# Fitting a nanobody to a GIY-YIG nuclease

This site posed a mixed chemical problem: a binder had to cover hydrophobic side chains while satisfying the charges and exposed backbone beside them, largely on loops. The target was a GIY-YIG nuclease family protein from Aliarcobacter butzleri, possibly a single domain of it. All structures and binding effects here are a model's predictions, not measurements.

Target sequence: MAPNIKKIEEKNLTLYFNNFNNNRRLLNKENISTIENNLKGVYELSSNEKIFYPFAENKVIYIGSSNNLKKRLKTYTSKTAHTNDIKNFIKDNEKIYFRIIKTFDYQEYEKKLIDTFINLYGDLPRLNTQRILKEFIIAK

Starting nanobody: EVQLVESGGGVVQPGGSLRLSCVASRISVSSSRMAWYRQTPGNQRDWLATIFTDGGTLYADSVKGRFTVSRDNAKNTVYLQMNSLRPEDTALYYCRDSTKNYWGQGTLVTVSS

A model of the two together, with the target as the first chain:
């Protein structure tokens, strides 16, 4: 998966990989339905196509958090305007995968995942926006 | 095509300030996620700050509170205000259009007594 796996363990980067220790699952209604209701945590979205980030290639396109992971992930399977950017990034026959981490400190955890991703790949995930981070900072 | 031209680098004493500029051509800085990076010899480029299309900002912990990214859409320019400079801030500083993946040529900042 990531070209710098051996270097991750030295810089708190093990949190990014060790805590996402489950397999990626296809983002569809069936797989989302198995998520516990009202589950708080963080998630990553990835595609089957690599993104050329400044330091290395990676398939991760988005890192986020929610107080209700199931509800949040369902929004990516609908045709609402808020999910169109992710769908527009991915062609009709492209597949999106997700992984989740359960945590009550999901906002701080999201920041750590984004910081870790930037250290590894040299930029934020392609589809991350400041509105999510701005709302996180302001809501504190 | 697209050009990003950094300027404002120079020699400054520890504790000093500098403002870097990145003038863009053939793209609008307001329509792209713009970022600042720096690089020391033998190391890969370190991300410092991002300004999003909506004007929100994000900073690396190493510069938070000391550096401020901003932009002037009328001048098609992104700025990096650097305060409380330290010798370890000595580096070549790059502007990047993260949306379209363009890099500037860099401007050198030297912090030394």
């Amino acid at each position: 998966m990531a070209p710098n796996i051996k270097k991750i363990e030295e810089k708190n980067l093990t949190l990014y990989f060790n805590n996402f220790n489950n397999n990626r699952r296809l983002l569809n209604k069936e797989n989302i339905s198995t998520i516990e209701n009202n589950l708080k945590g963080v998630y990553e979205l990835s595609s089957n196509e690599k993104i050329f980030y400044p330091f290395a290639e990676n398939k991760v396109i988005y890192i986020g958090s929610s107080n209700n992971l199931k509800k949040r992930l369902k929004t990516y399977t609908s045709k609402t305007a808020h999910t169109n950017d992710i769908k527009n990034f991915i062609k009709d026959n492209e597949k999106i995968y997700f992984r989740i981490i359960k945590t009550f400190d999901y906002q701080e955890y999201e920041k750590k995942l984004i910081d870790t991703f930037i250290n590894l790949y040299g930029d934020l995930p392609r589809l991350n926006t400041q509105r999510i981070l701005k709302e996180f900072i302001i809501a504190k | 095509e697209v050009q990003l031209v950094e300027s404002g680098g120079g020699v400054v004493q520890p504790g000093g300030s500098l403002r870097l500029s990145c003038v863009a051509s053939r793209i609008s800085v307001s329509s792209s996620r713009m970022a600042w990076y720096r690089q020391t010899p033998g190391n890969q480029r370190d991300w410092l700050a991002t300004i999003f299309t909506d004007g929100g900002t994000l900073y690396a912990d190493s510069v938070k509170g000391r550096f401020t990214v901003s932009r002037d859409n009328a001048k098609n320019t992104v700025y990096l205000q650097m305060n409380s400079l330290r010798p370890e801030d000595t580096a070549l500083y790059y502007c990047r259009d993260s949306t379209k993946n363009y890099w500037g040529q860099g401007t050198l900042v030297t912090v030394s007594s």

Numbering runs sequentially along each chain rather than by an antibody scheme. Every swap was in the binder.

## 1. R33Y+F52Q

In CDR1, Arg33 formed a salt bridge with target Asp123 and hydrogen bonds to the backbone of Leu124 and Asn128. In CDR2, Phe52 lay against target Leu124 and Gln130. The change seemed to hurt predicted binding badly. No reliable pose emerged, and either the lost charge or the lost ring could have been responsible.

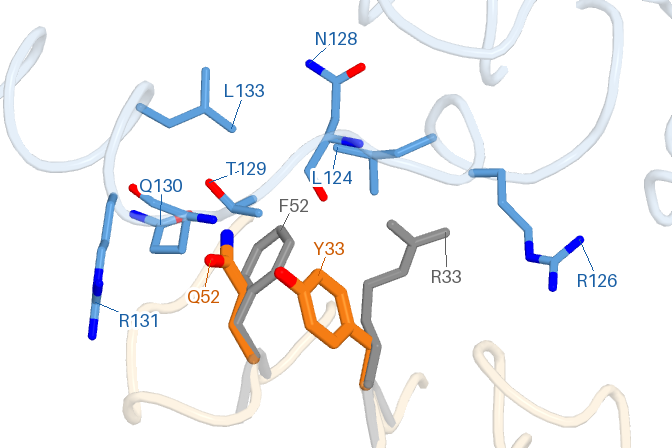
R33Y+F52Q overlaid on the earlier pose near target Leu124 and Gln130, with old side chains gray, new ones orange and target residues blue. Throughout, dashed lines are the polar contacts of just the one model drawn; the text follows the consensus of the predictions, so the two can differ.

## 2. G56I

Gly56, in CDR2, had no stable target contact. Against the starting design, the swap was computed to be far worse. The model could not place the binder confidently. Contacts did not explain this, though the loop may have needed glycine's backbone freedom.

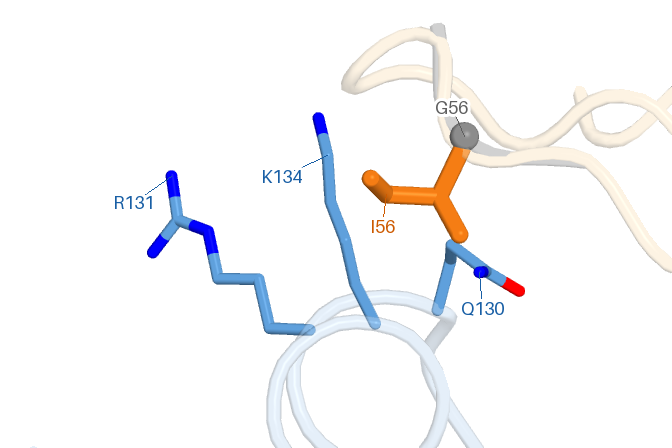
G56I overlaid on the earlier pose near target Gln130 and Arg131.

## 3. F52L

This swap replaced only the ring resting on target Leu124 and Gln130. Predicted affinity fell sharply, and the pose became uncertain. Leucine is also hydrophobic, so the ring's size or flat shape probably mattered.

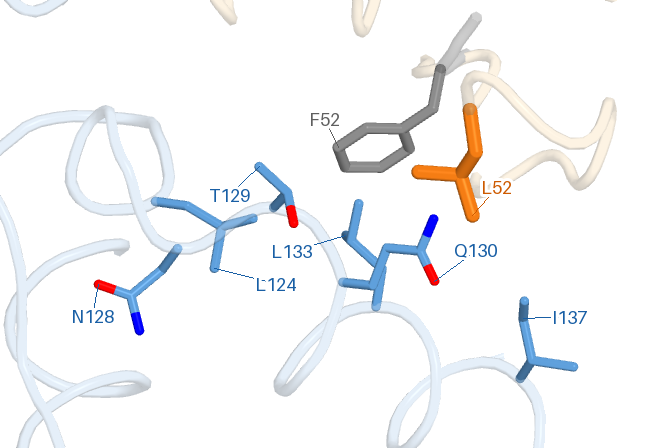
F52L beside target Leu124, Gln130 and Leu133.

## 4. R33E+G56E+T57S

Arg33 paired with target Asp123, while Gly56 and Thr57 in CDR2 made no lasting contact. These swaps likely made a much looser binder, with no dependable pose. Glu33 could have repelled Asp123, but its effect was not isolated.

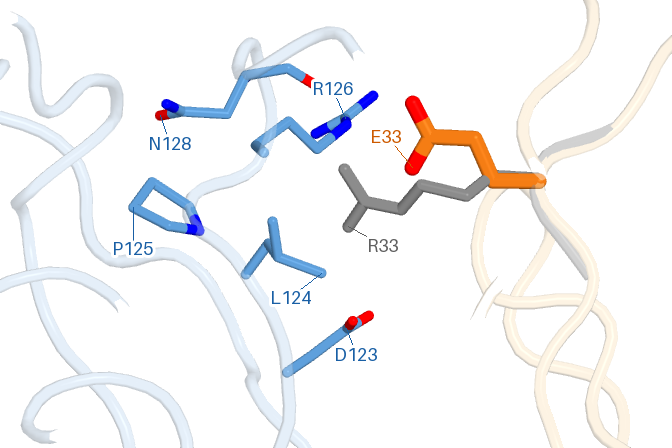
R33E overlaid on the earlier pose near target Asp123 and Leu124.

## 5. T50S+F52L+L58S

All three CDR2 residues met target Leu124, though Leu58 only grazed it and Ile118. The variant showed a large computed loss in affinity and no settled pose. The swaps trimmed hydrophobic surface, but F52L alone had already been damaging, so little could be learned about the serines.

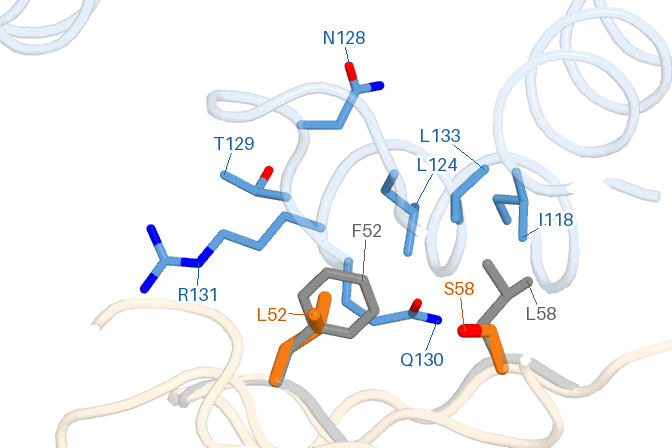
F52L+L58S overlaid on the earlier pose near target Ile118 and Leu124.

## 6. R33M

This step changed only Arg33, the partner of target Asp123 and the neighboring backbone. It seemed to hurt modelled binding severely, leaving no trustworthy pose. Methionine is long but lacks arginine's charge and side-chain hydrogen-bond donors, which suggested that those were what counted.

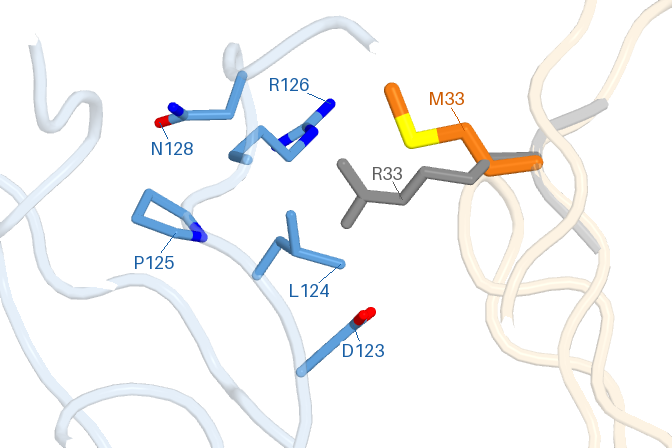
R33M overlaid on the earlier pose near target Asp123 and Asn128.

## 7. F52V+R96D

Phe52 covered target Leu124, and Arg96 in CDR3 formed a second salt bridge to Asp123. Compared with the start, the pair was predicted to be far worse. The binder's placement was unresolved, plausibly because valine covered less surface, aspartate repelled Asp123, or both.

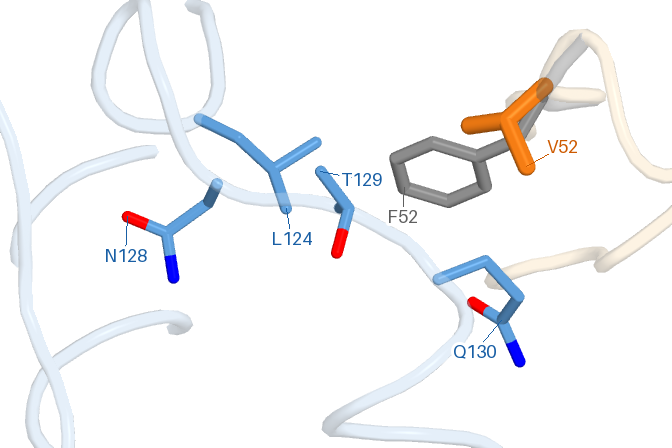
F52V overlaid on the earlier pose near target Leu124 and Gln130.

## 8. R33G+F52M+G56D

Arg33 held target Asp123, Phe52 touched Leu124 and Gln130, and Gly56 had no regular partner. Expected affinity dropped steeply, with no convincing pose. Each position had already proved sensitive alone, so none could be singled out.

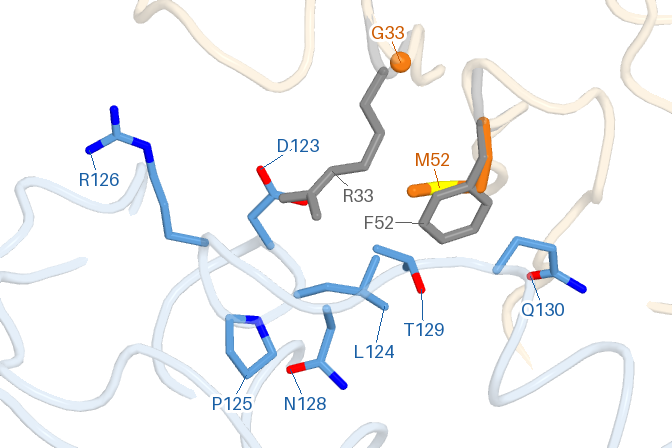
R33G+F52M overlaid on the earlier pose near target Asp123, Leu124 and Gln130.

## 9. G56S+R96N

Gly56 lacked a steady contact, while Arg96 paired with target Asp123. The swaps likely loosened binding greatly, and the pose was uncertain. Neutral asparagine could not keep the salt bridge, though losing the glycine may also have contributed.

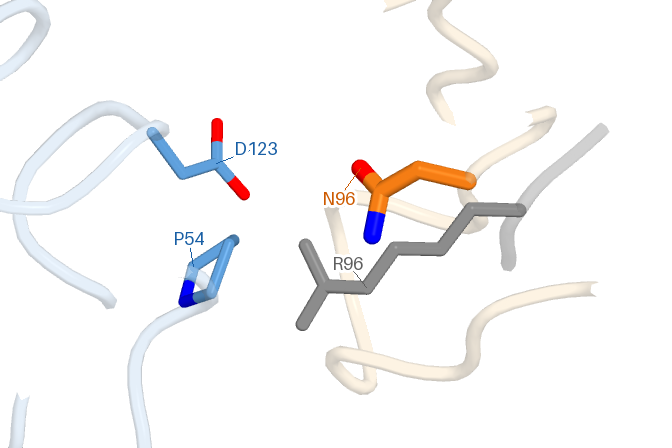
R96N beside target Pro54 and Asp123.

## 10. D54Q

Asp54, in CDR2, leaned on target Arg131 and formed a salt bridge with it. The variant showed a computed gain in affinity and became the best design so far. The pose shifted, Gln54 only brushed target Gln130, and binder Lys64 no longer sat close to target Lys111. Relief of that repulsion may have outweighed the lost bridge, since exposed ion pairs often contribute little.

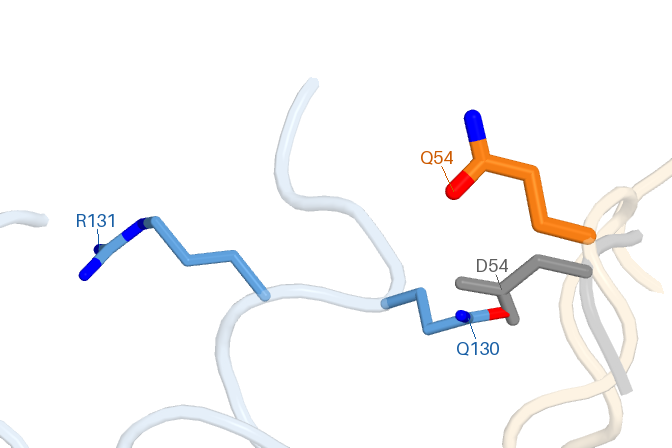
D54Q beside target Gln130 and Arg131.

## 11. F52N+T57Y+R96K

With D54Q carried forward, Phe52 touched target Leu124, Thr129 and Gln130, Thr57 had no steady partner, and Arg96 met Pro54 and Asp123. The change seemed to hurt predicted binding greatly, and no reliable pose remained. Lysine kept the charge, but the simultaneous loss of Phe52 prevented a fair test of it.

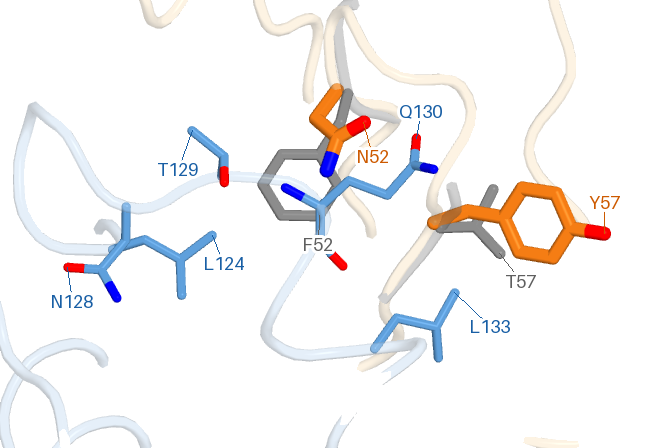
F52N+T57Y overlaid on the earlier pose near target Leu124 and Gln130.

## 12. L58M+T99L

Leu58 now rested on target Leu124, and the backbone of Thr99 in CDR3 hydrogen-bonded to Arg126. Against the best design so far, the pair was predicted to be better, and both swaps were kept. In a shifted pose, Met58 still touched Leu124, while Leu99 retained the hydrogen bond and also packed against Arg126. Covering that arginine's hydrocarbon stem may have helped, though neither swap was tested alone.

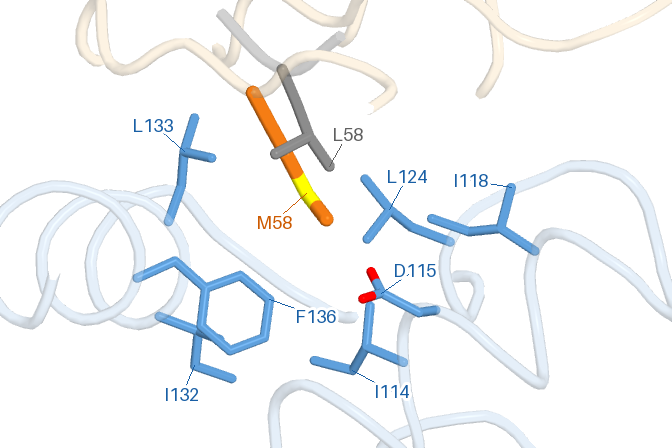
L58M beside target Ile118, Leu124 and Leu133.

## 13. R33P+T57I+N101F

Arg33 by now bonded to target Asp123 and the backbone of Leu124, Pro125 and Asn128. Thr57 had no stable contact, and Asn101 in CDR3 grazed the target's own Phe52. Modelled affinity was greatly diminished, with no credible pose. Proline could supply none of the arginine's bonds, which probably sufficed to explain the loss.

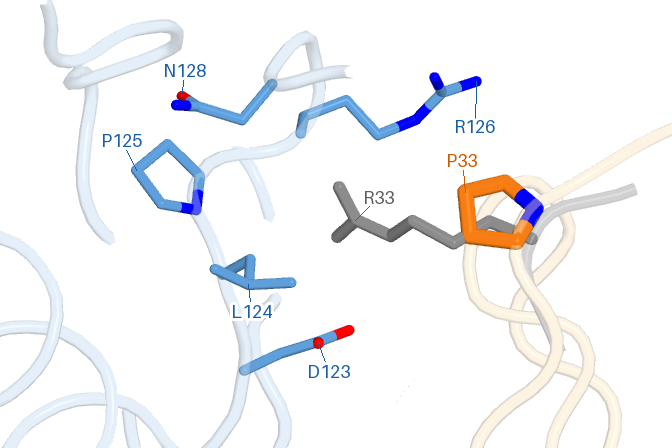
R33P overlaid on the earlier pose near target Asp123, Pro125 and Asn128.

## 14. T53I+T57V+S98T

In CDR2, Thr53 skimmed target Gln130 and Thr57 had no lasting partner. In CDR3, Ser98 hydrogen-bonded to Asp123. These swaps likely made a tighter binder, and all three entered the best design so far.

The pose moved, and Val57 formed a backbone-to-backbone hydrogen bond with target Ile138, while the Gly56 backbone bonded to Gln130. Ile53 had no steady contact, Thr98 packed on Asp123 instead of bonding to it, and framework Tyr37 stopped packing on target Gly122. Valine favors extended backbone and may have encouraged the new pairing, but no single swap could be credited.

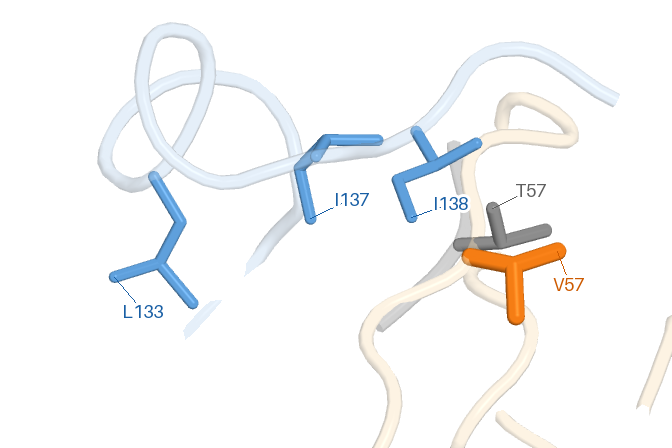
T57V beside target Leu133, Ile137 and Ile138.

## 15. R33Q+L99Q

Arg33 held target Asp123 and the adjoining backbone, while Leu99 bonded to and lay against Arg126. The variant showed a large predicted loss in affinity and could not be placed confidently. Glutamine can donate hydrogen bonds, but at position 33 it probably lacked the necessary charge and reach. The cost of L99Q remained unknown.

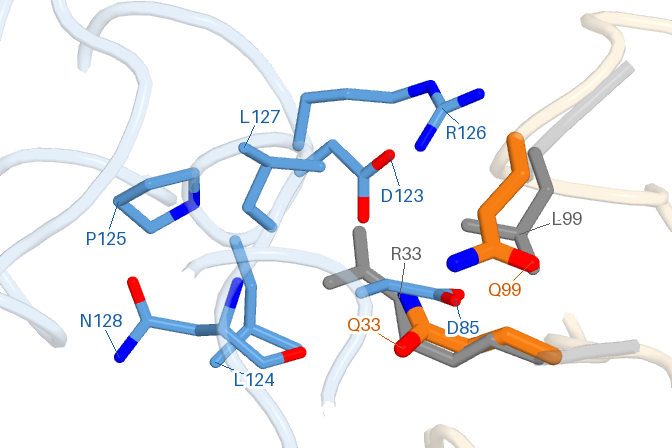
R33Q+L99Q overlaid on the earlier pose near target Asp123 and Arg126.

## 16. G56Y

The Gly56 backbone hydrogen-bonded to target Gln130. The swap seemed to hurt predicted binding and was not kept. Tyr56 lost that bond and packed against target Arg131 and Ile137 in a shifted pose. Binder Phe52 also reached Arg131, while Ile53 and Leu99 gained contacts with Thr129. These additions apparently did not repay the loss of glycine, again suggesting that loop shape mattered.

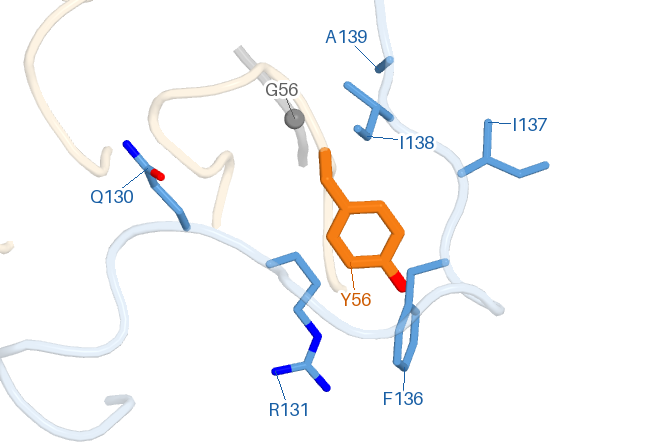
G56Y beside target Gln130, Arg131 and Ile137.

## 17. V57L+N101H

Val57 paired with the backbone of target Ile138, and Asn101 lightly touched target Phe52. Against the best design so far, this pair was computed to be far worse. His101 packed on that phenylalanine, but the pose shifted, Leu57 lost the pairing, and Leu99 lost its bond to target Arg126. The missing hydrogen bonds may explain the drop, though either swap could have caused it.

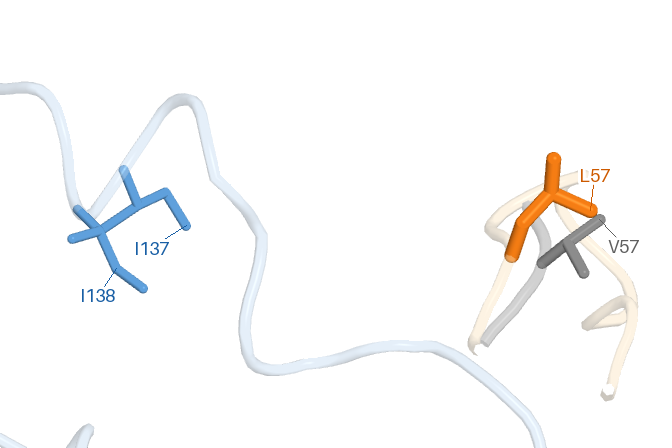
V57L beside target Ile137 and Ile138.

## The resulting design

The overall best came from step 14 and carried T53I+D54Q+T57V+L58M+S98T+T99L. It was predicted to bind far better than the start, with a confidently modelled interface.

Final nanobody: EVQLVESGGGVVQPGGSLRLSCVASRISVSSSRMAWYRQTPGNQRDWLATIFIQGGVMYADSVKGRFTVSRDNAKNTVYLQMNSLRPEDTALYYCRDTLKNYWGQGTLVTVSS

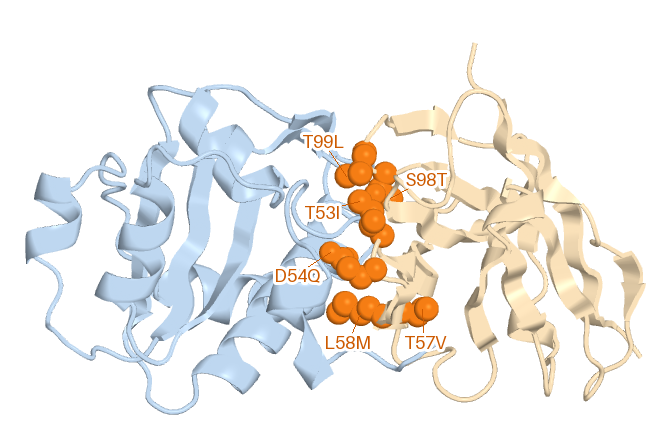
The final complex, with the target pale blue, the binder pale orange and side chains changed from the start as orange spheres.

## What this target wants

The predictions favored two binder arginines around target Asp123. Arg33, which also bonded to the loop backbone, had the clearest support, while Arg96 was only ever changed alongside other residues. They also favored an aromatic ring at binder position 52, where phenylalanine finally touched target Leu124, Thr129, Gln130, Leu133 and Ile137.

Nearby, the favored CDR2 had neutral Gln54, flexible Gly56 and β-branched Val57, with backbone bonds to target Gln130 and Ile138. Hydrophobic Met58 and Leu99 were favored as a pair, the latter against target Arg126. Framework Tyr37, Gln44, Trp47 and Trp103 met target Gly122, Phe55, Ile118 and Pro54 respectively, but were never varied.

The predictions argued against removing either arginine's charge, replacing the ring of binder Phe52, adding a side chain at position 56, or trading backbone hydrogen bonds for extra packing.